The binder covered a broad surface of a Roadblock/LAMTOR2 domain-containing protein from a Latescibacteria bacterium, made up of a helix, an exposed strand edge and the adjoining loops. All structures and binding outcomes described here were computed, and none was measured experimentally.

Target sequence: MEALEKALDILRNEAEAEGSMIVGRDGLTLSQVGAIGDVESIGALASNSLRSPQSLGEQLGNGGLVQVLMQFERGVVVVEPLTEDYVLVMVAGEDANIGMMRYALRKHKVDLIEALT

Starting binder, a 73-residue minibinder: SKVYKISDLTIEEIKELAKEYNVSVFQDDDGDYVAVFEKNPDFNSVDVYIDDDGDLVIVFRTDKGTVTLFFDQ

Predicted structure:
């Protein structure tokens, strides 16, 4: 098992998420673990969804976008920039615990970035 | 679009800017999660605040869900 897949699966388990993936800014999936559904479609849409929020942040004169958290009736999707080239996507179901997901992300983000380099 | 300083903007002005970057969240027919930023939004409210970590937080609430953006200060 590659170090990247291992780190990604540890994150998924601690977050109690259904699946997690790392996607390039070009929309191509680099790594994935767990259950995500249509991986290529979700990866592309999630990575493309960061452009408008980053543009808003630039207009506000703020620092960079840290995270996009999407909550809806049937689940949660988290998209978080890791590097200039890669983003993390994490998918959880109806019983998602947002606090656990955000905590697990803060805990393991550095390990993911190190595995990408 | 213009570049602004947060210190020069009221909460209401930030809310008005955020409306230009409309976010839709929905689940497709297969149950897959989809997030789309659209020019013609249909959202109920926008809230803005600074959280305990110092991040600027913008919350978009829609009929189909909530999208929260976190920006580093």
């Amino acid at each position: 098992m590659e170090a990247l897949e291992k780190a990604l699966d540890i994150l998924r388990n601690e977050a109690e998420a259904e699946g997690s993936m790392i996607v390039g800014r070009d929309g191509l999936t680099l790594s994935q673990v767990g259950a995500i559904g249509d991986v290529e479609s979700i990866g592309a849409l999630a990575s493309n969804s960061l452009r408008s929020p980053q543009s808003l942040g630039e207009q506000l004169g703020n620092g960079g976008l840290v995270q996009v958290l999407m909550q809806f009736e049937r689940g949660v999707v988290v998209v978080e920039p890791l590097t200039e080239d890669y983003v993390l996507v994490m998918v959880a179901g109806e019983d998602a615990n947002i606090g656990m997901m955000r905590y697990a992300l803060r805990k393991h983000k550095v390990d993911l970035i190190e595995a990408l380099t | 679009s213009k570049v602004y300083k947060i210190s020069d903007l009221t909460i209401e002005e930030i809310k008005e800017l955020a409306k230009e970057y409309n976010v839709s969240v929905f689940q497709d027919d297969d149950g897959d999660y989809v997030a789309v930023f659209e020019k013609n939004p249909d959202f109920n409210s926008v809230d803005v605040y600074i959280d305990d970590d110092g991040d600027l937080v913008i919350v978009f609430r829609t009929d189909k869900g909530t999208v929260t953006l976190f920006f580093d200060q």

Each mutant was compared with the parent sequence, meaning the best design up to that point.

## S1V

S1V, at the binder's N-terminus, was predicted to be deleterious. The serine had hydrogen-bonded to target Q59, which a valine side chain cannot do. However, the mutant could not be placed reliably on the target, so the cause remained uncertain.

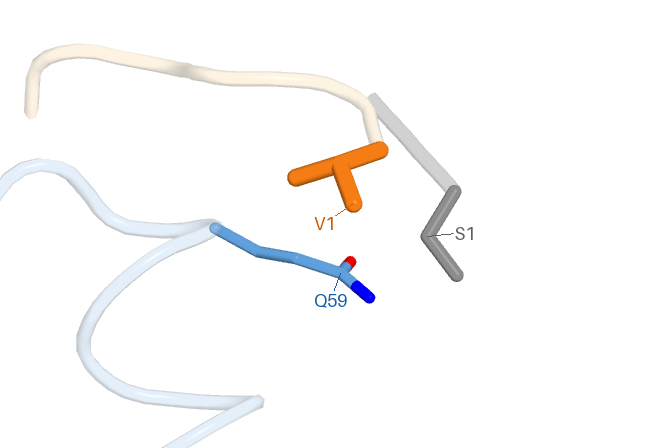
S1V laid onto the parent's pose beside target Q59, with the old side chain gray, the new one orange and target residues blue. In every panel, a dashed line is a polar contact in that particular model; the discussion ignores those that don't recur across predictions.

## K5N, E20Q, D72E and Q73N

With K5N, E20Q, D72E and Q73N together, predicted binding was stronger. In the C-terminal loop, E72 kept the backbone hydrogen bond to target G64, and the longer residue also lay against target G63 and V66. N5 and Q20 remained peripheral, while N73 lost a faint contact with target N62. The added packing may have helped, but no edit was tested alone. All four entered the parent sequence.

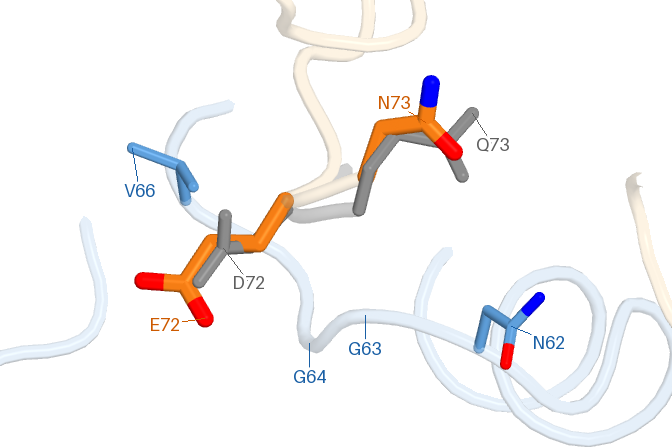
D72E and Q73N with target N62, G63, G64 and V66.

## D30T

The loop edit D30T was predicted to be neutral. Threonine removed a negative charge close to target D38, but gave up a hydrogen bond to that residue's backbone and contact with target G37. These effects may have cancelled, and D30 stayed.

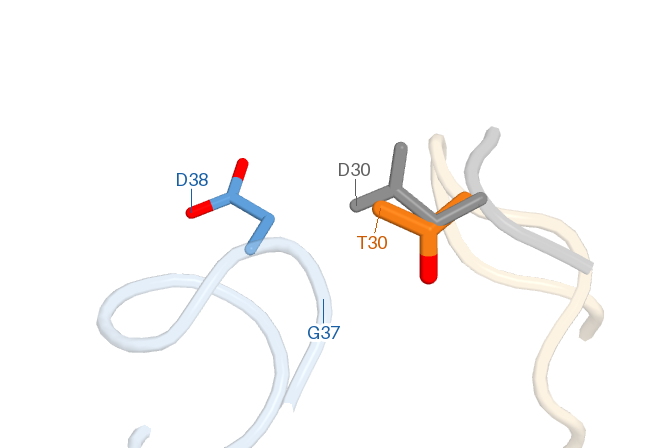
D30T with target G37 and D38.

## Y4W, Q20Y, L69N and F71M

Combining Y4W, Q20Y, L69N and F71M was computed to be highly unfavorable. No dependable binding arrangement emerged. In the parent, L69 and F71 of the binder's fifth strand had covered a largely nonpolar patch including target P53, L56, L65 and V68. A polar asparagine and a flexible methionine plausibly suited it less well, though the other edits may have contributed.

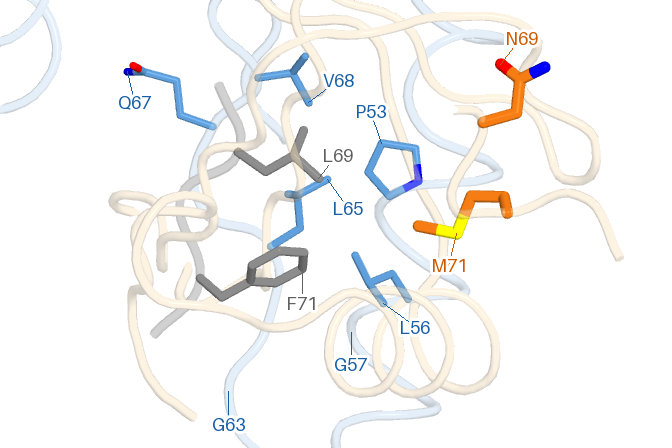
F71M and L69N laid onto the parent's pose, with target P53, L56, G57, L65 and V68 among the residues drawn.

## V23Q and V36K

The pair V23Q and V36K was predicted to be beneficial. Neither valine had made lasting contact with the target, nor did K36. From the first strand, however, the longer, polar Q23 reached target S49 and hydrogen-bonded to its backbone. This was a plausible source of the gain, although the edits were not separated and other contacts shifted. Both were carried forward.

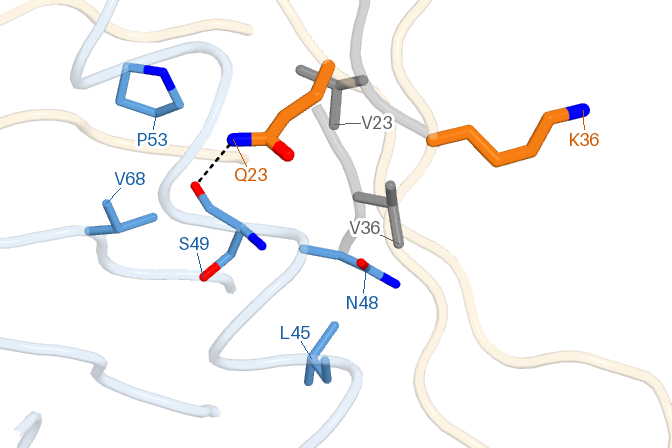
V23Q and V36K with target L45, N48, S49, P53 and V68.

## Y33L

Y33L, in the second strand, was predicted to be harmless. Tyrosine had rested against target I42, L45, F72 and V77, whereas leucine reached only L45 and F72. A smaller hydrophobic group apparently sufficed here, but with no gain the parent kept Y33.

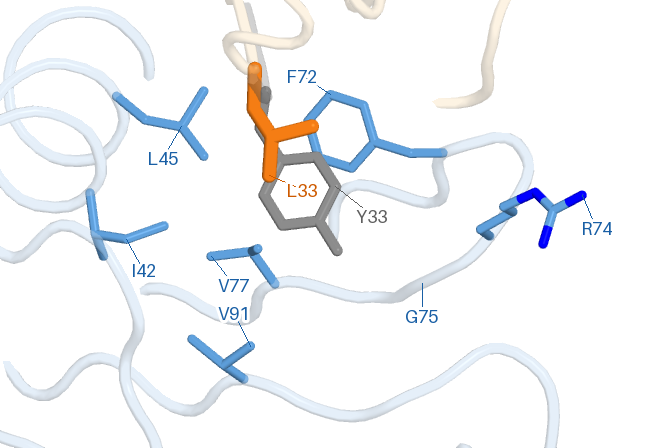
Y33L with target residues including I42, L45, F72 and V77.

## F26I and F70L

Predicted binding was weaker with F26I and F70L. Binder position 26 only grazed target F72 in either form. In the fifth strand, L70 preserved the backbone bonds to target V66 and Q67 but exchanged side-chain contact with target R102 for V66. An aromatic ring can lie favorably against arginine, so its loss may have mattered, as may a change in the binder's own packing at position 26.

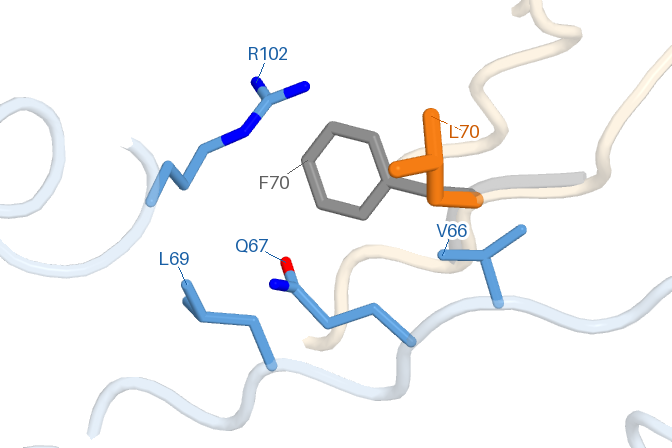
F70L with target V66, Q67, L69 and R102.

## S1L

S1L made no appreciable difference to predicted binding and was not adopted. Leucine lay against target Q59, as serine did in this parent. The terminus thus tolerated a nonpolar residue, leaving the earlier valine result without a clear explanation.

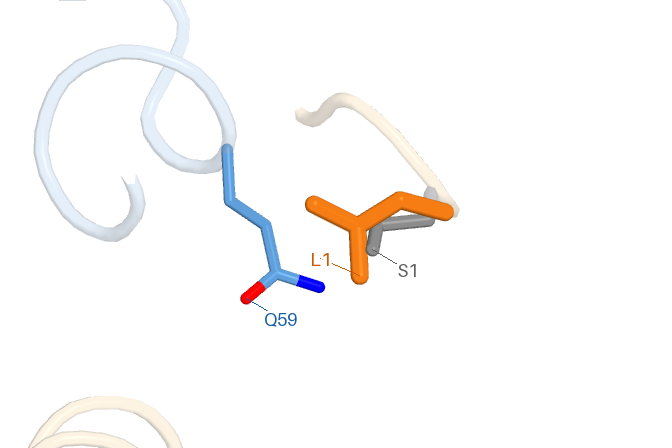
S1L beside target Q59.

## V67T

The fifth-strand edit V67T was predicted to be helpful. Valine had pressed against target M70, while threonine only brushed target V68, L69 and M70. Elsewhere, binder Y33 gained contact with target G75, and binder I6 lost a backbone bond to target L60. Threonine keeps valine's strand-favoring branched shape while adding a hydroxyl, but the contacts did not explain the improvement. T67 joined the parent sequence.

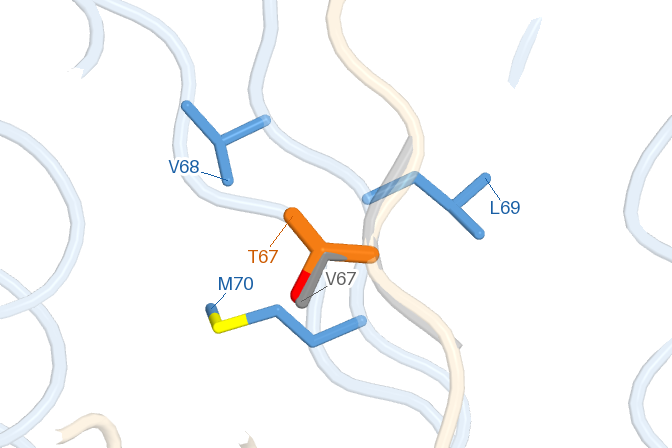
V67T with target V68, L69 and M70.

## A35G and F37D

Together, A35G and F37D were computed to be unfavorable. These second-strand positions lost their contacts with target S49 and S52, respectively, and binder Q27 lost its hydrogen bonds to the backbone of target E73 and R74. Glycine and aspartate are both poor strand formers, so the sheet may have loosened.

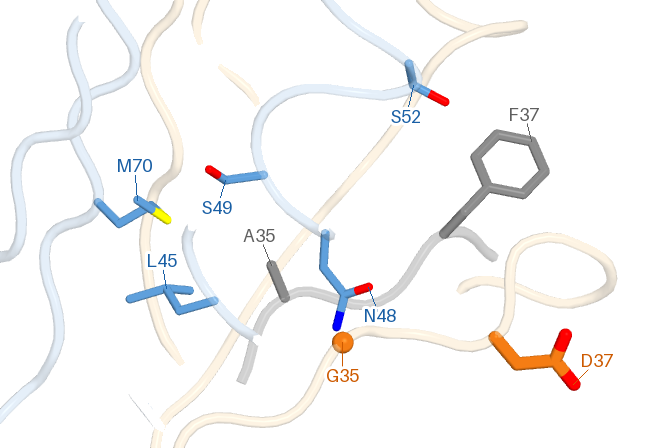
A35G and F37D with target L45, N48, S49, S52 and M70.

## Y21A and Y33L

Predicted binding was much weaker for the mutant carrying Y21A and Y33L. From the binder's helix, Y21 had stretched across target S52, S55, L56 and Q59, hydrogen-bonding to Q59. Alanine retained only the contact with L56 and a backbone bond to S52, while L33 touched just target F72. Because Y33L alone had been neutral in an earlier parent, losing the Y21 ring was probably the main cost.

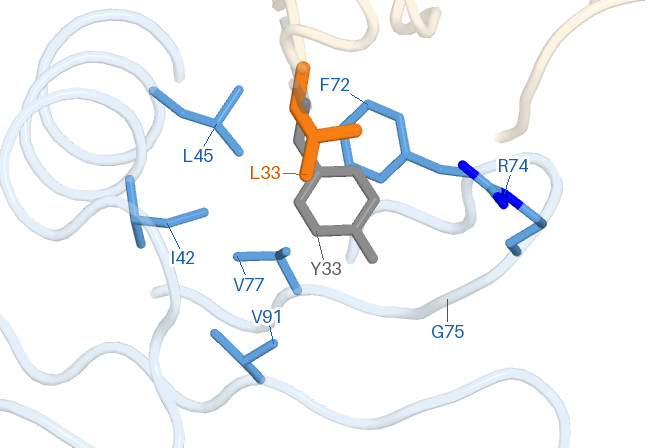
Y33L, from the double mutant, with target residues including I42, F72, G75 and V77.

## Y4R, Y21A, Q27K and Y33L

The set Y4R, Y21A, Q27K and Y33L was predicted to be strongly deleterious. A21 again covered less of the target helix, and R4 lost the tyrosine's contacts with target Q59. K27 lacked glutamine's bonds to the backbone of target E73 and R74. Since Y21A with Y33L had already fared very poorly, the effect of the added positive charges could not be judged.

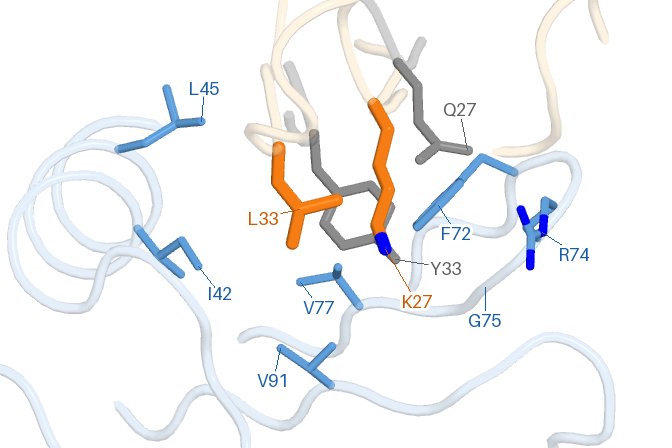
Y33L and Q27K with target residues including I42, L45, F72 and R74.

## G65I

On its own, G65I was predicted to be very harmful. Glycine, in the fifth strand, had sat lightly beside target Q71. Isoleucine made a new contact with target F72, but binder Q27 lost its contact with that ring and its bond to the target E73 backbone. The bulky side chain probably crowded out a better arrangement, or strained a backbone shape suited to glycine.

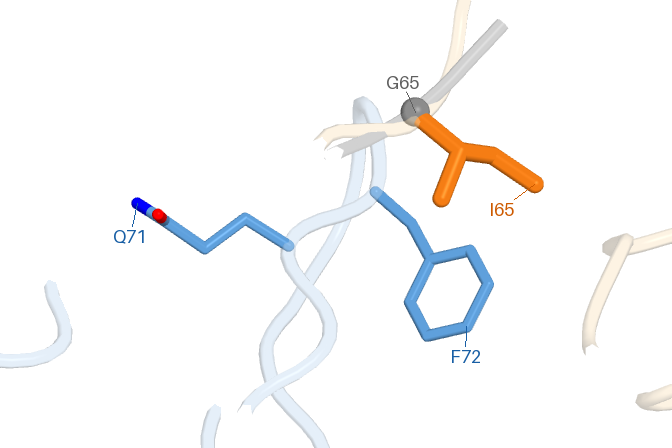
G65I with target Q71 and F72.

## K19A and G65I

Pairing K19A with G65I was computed to be highly unfavorable. Position 19, in the binder's helix, made no persistent target contact with either side chain. I65 again met target F72 as binder Q27 lost its hold on that loop, consistent with G65I causing the damage.

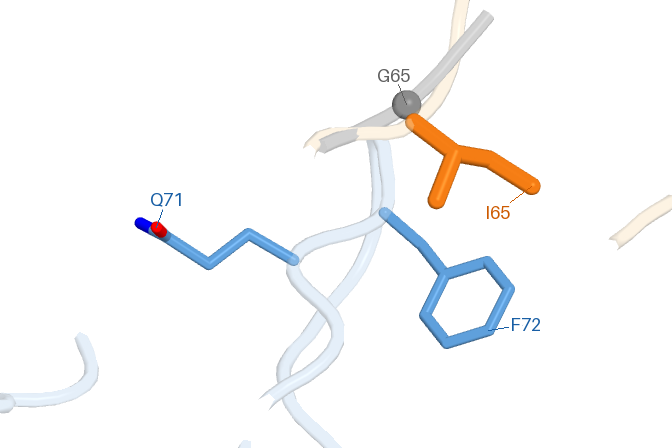
G65I, from the double mutant, with target Q71 and F72.

## L9F, L17F, Q27E and L56A

With the binder edits L9F, L17F, Q27E and L56A, predicted binding was far weaker. F9 gained packing against target L60, and E27 formed a salt bridge with target R74. Yet F17 lost contact with target Q59, and binder K2, Y4, Q23 and Q27 all gave up hydrogen bonds to the target. Reshaping the binder's hydrophobic interior may have displaced these anchors, though no single edit could be blamed.

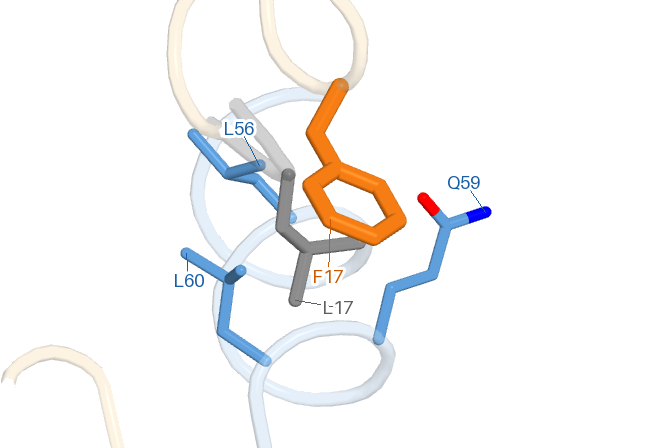
L17F with target L56, Q59 and L60.

## D32H

D32H, in the second strand, was predicted to be neutral. Histidine replaced a like-charge approach to target D38 with a hydrogen bond and also touched target S41. As with D30T, relieving repulsion there brought no gain, perhaps because water screens this edge of the site. D32 was retained.

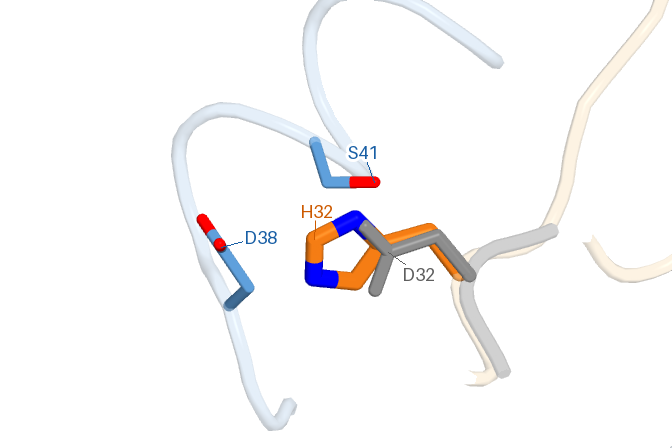
D32H with target D38 and S41.

## Y21F, Y33M, T67K and L69D

The combination of Y21F, Y33M, T67K and L69D was predicted to be severely deleterious. The model found no trustworthy placement for it. Phenylalanine lacked the Y21 hydroxyl, and aspartate put a charge where leucine had met target P53 and V68. Burying that charge would be costly, but the individual effects remained unresolved.

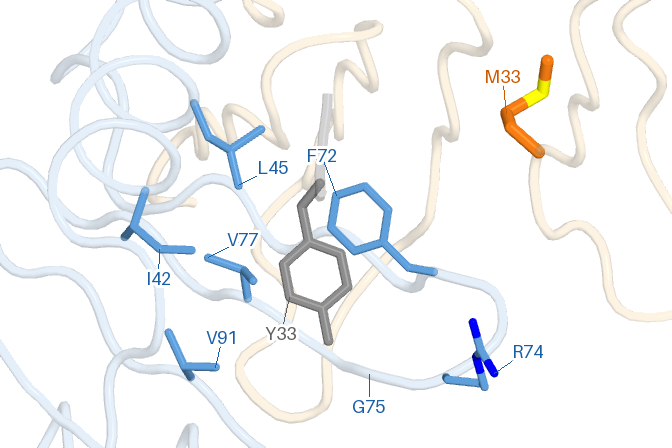
Y33M laid onto the parent's pose, with target residues including I42, F72, G75 and V77.

## What the target wants from a binder

The best design carried K5N, E20Q, V23Q, V36K, V67T, D72E and Q73N. Its predicted binding was much stronger than that of the starting binder, and its interface was modelled with confidence.

Final sequence: SKVYNISDLTIEEIKELAKQYNQSVFQDDDGDYVAKFEKNPDFNSVDVYIDDDGDLVIVFRTDKGTTTLFFEN

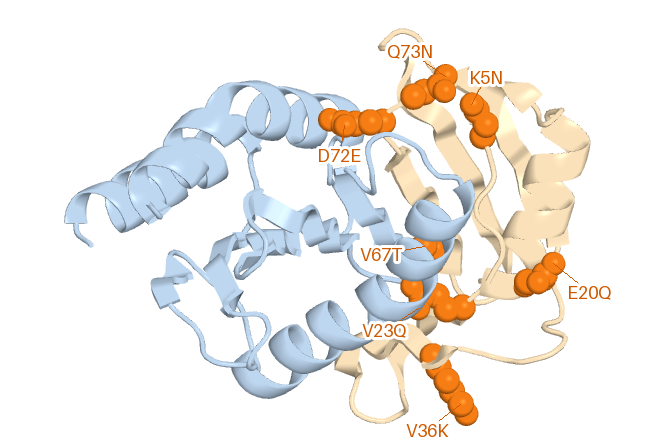
The final complex, with the target pale blue, the binder pale orange and the side chains that differ from the start as orange spheres.

The predictions favored a binder strand paired with the target's strand edge, through backbone bonds from T66, T68 and F70 and from the adjoining E72. Along it, they favored threonine at 67, an aromatic ring at 70, and hydrophobic L69 and F71 over the patch around target P53. Against the target helix, the preferred design used the large ring of Y21, supported by Y4 and L17, with Q23 bonding to target S49.

Near target F72, the predictions favored glycine at binder position 65, leaving room for Q27 to bond to the loop backbone, while position 33 accepted tyrosine or leucine. Binder D51, D53 and D55 formed modelled salt bridges with target R102 and R106, but were never varied.

The predictions argued most clearly against bulk at 65 and, less directly, against truncating Y21. Evidence from combined edits also discouraged polar residues at 69 and poor strand formers at 35 and 37. Removing negative charge near target D38 offered no predicted benefit.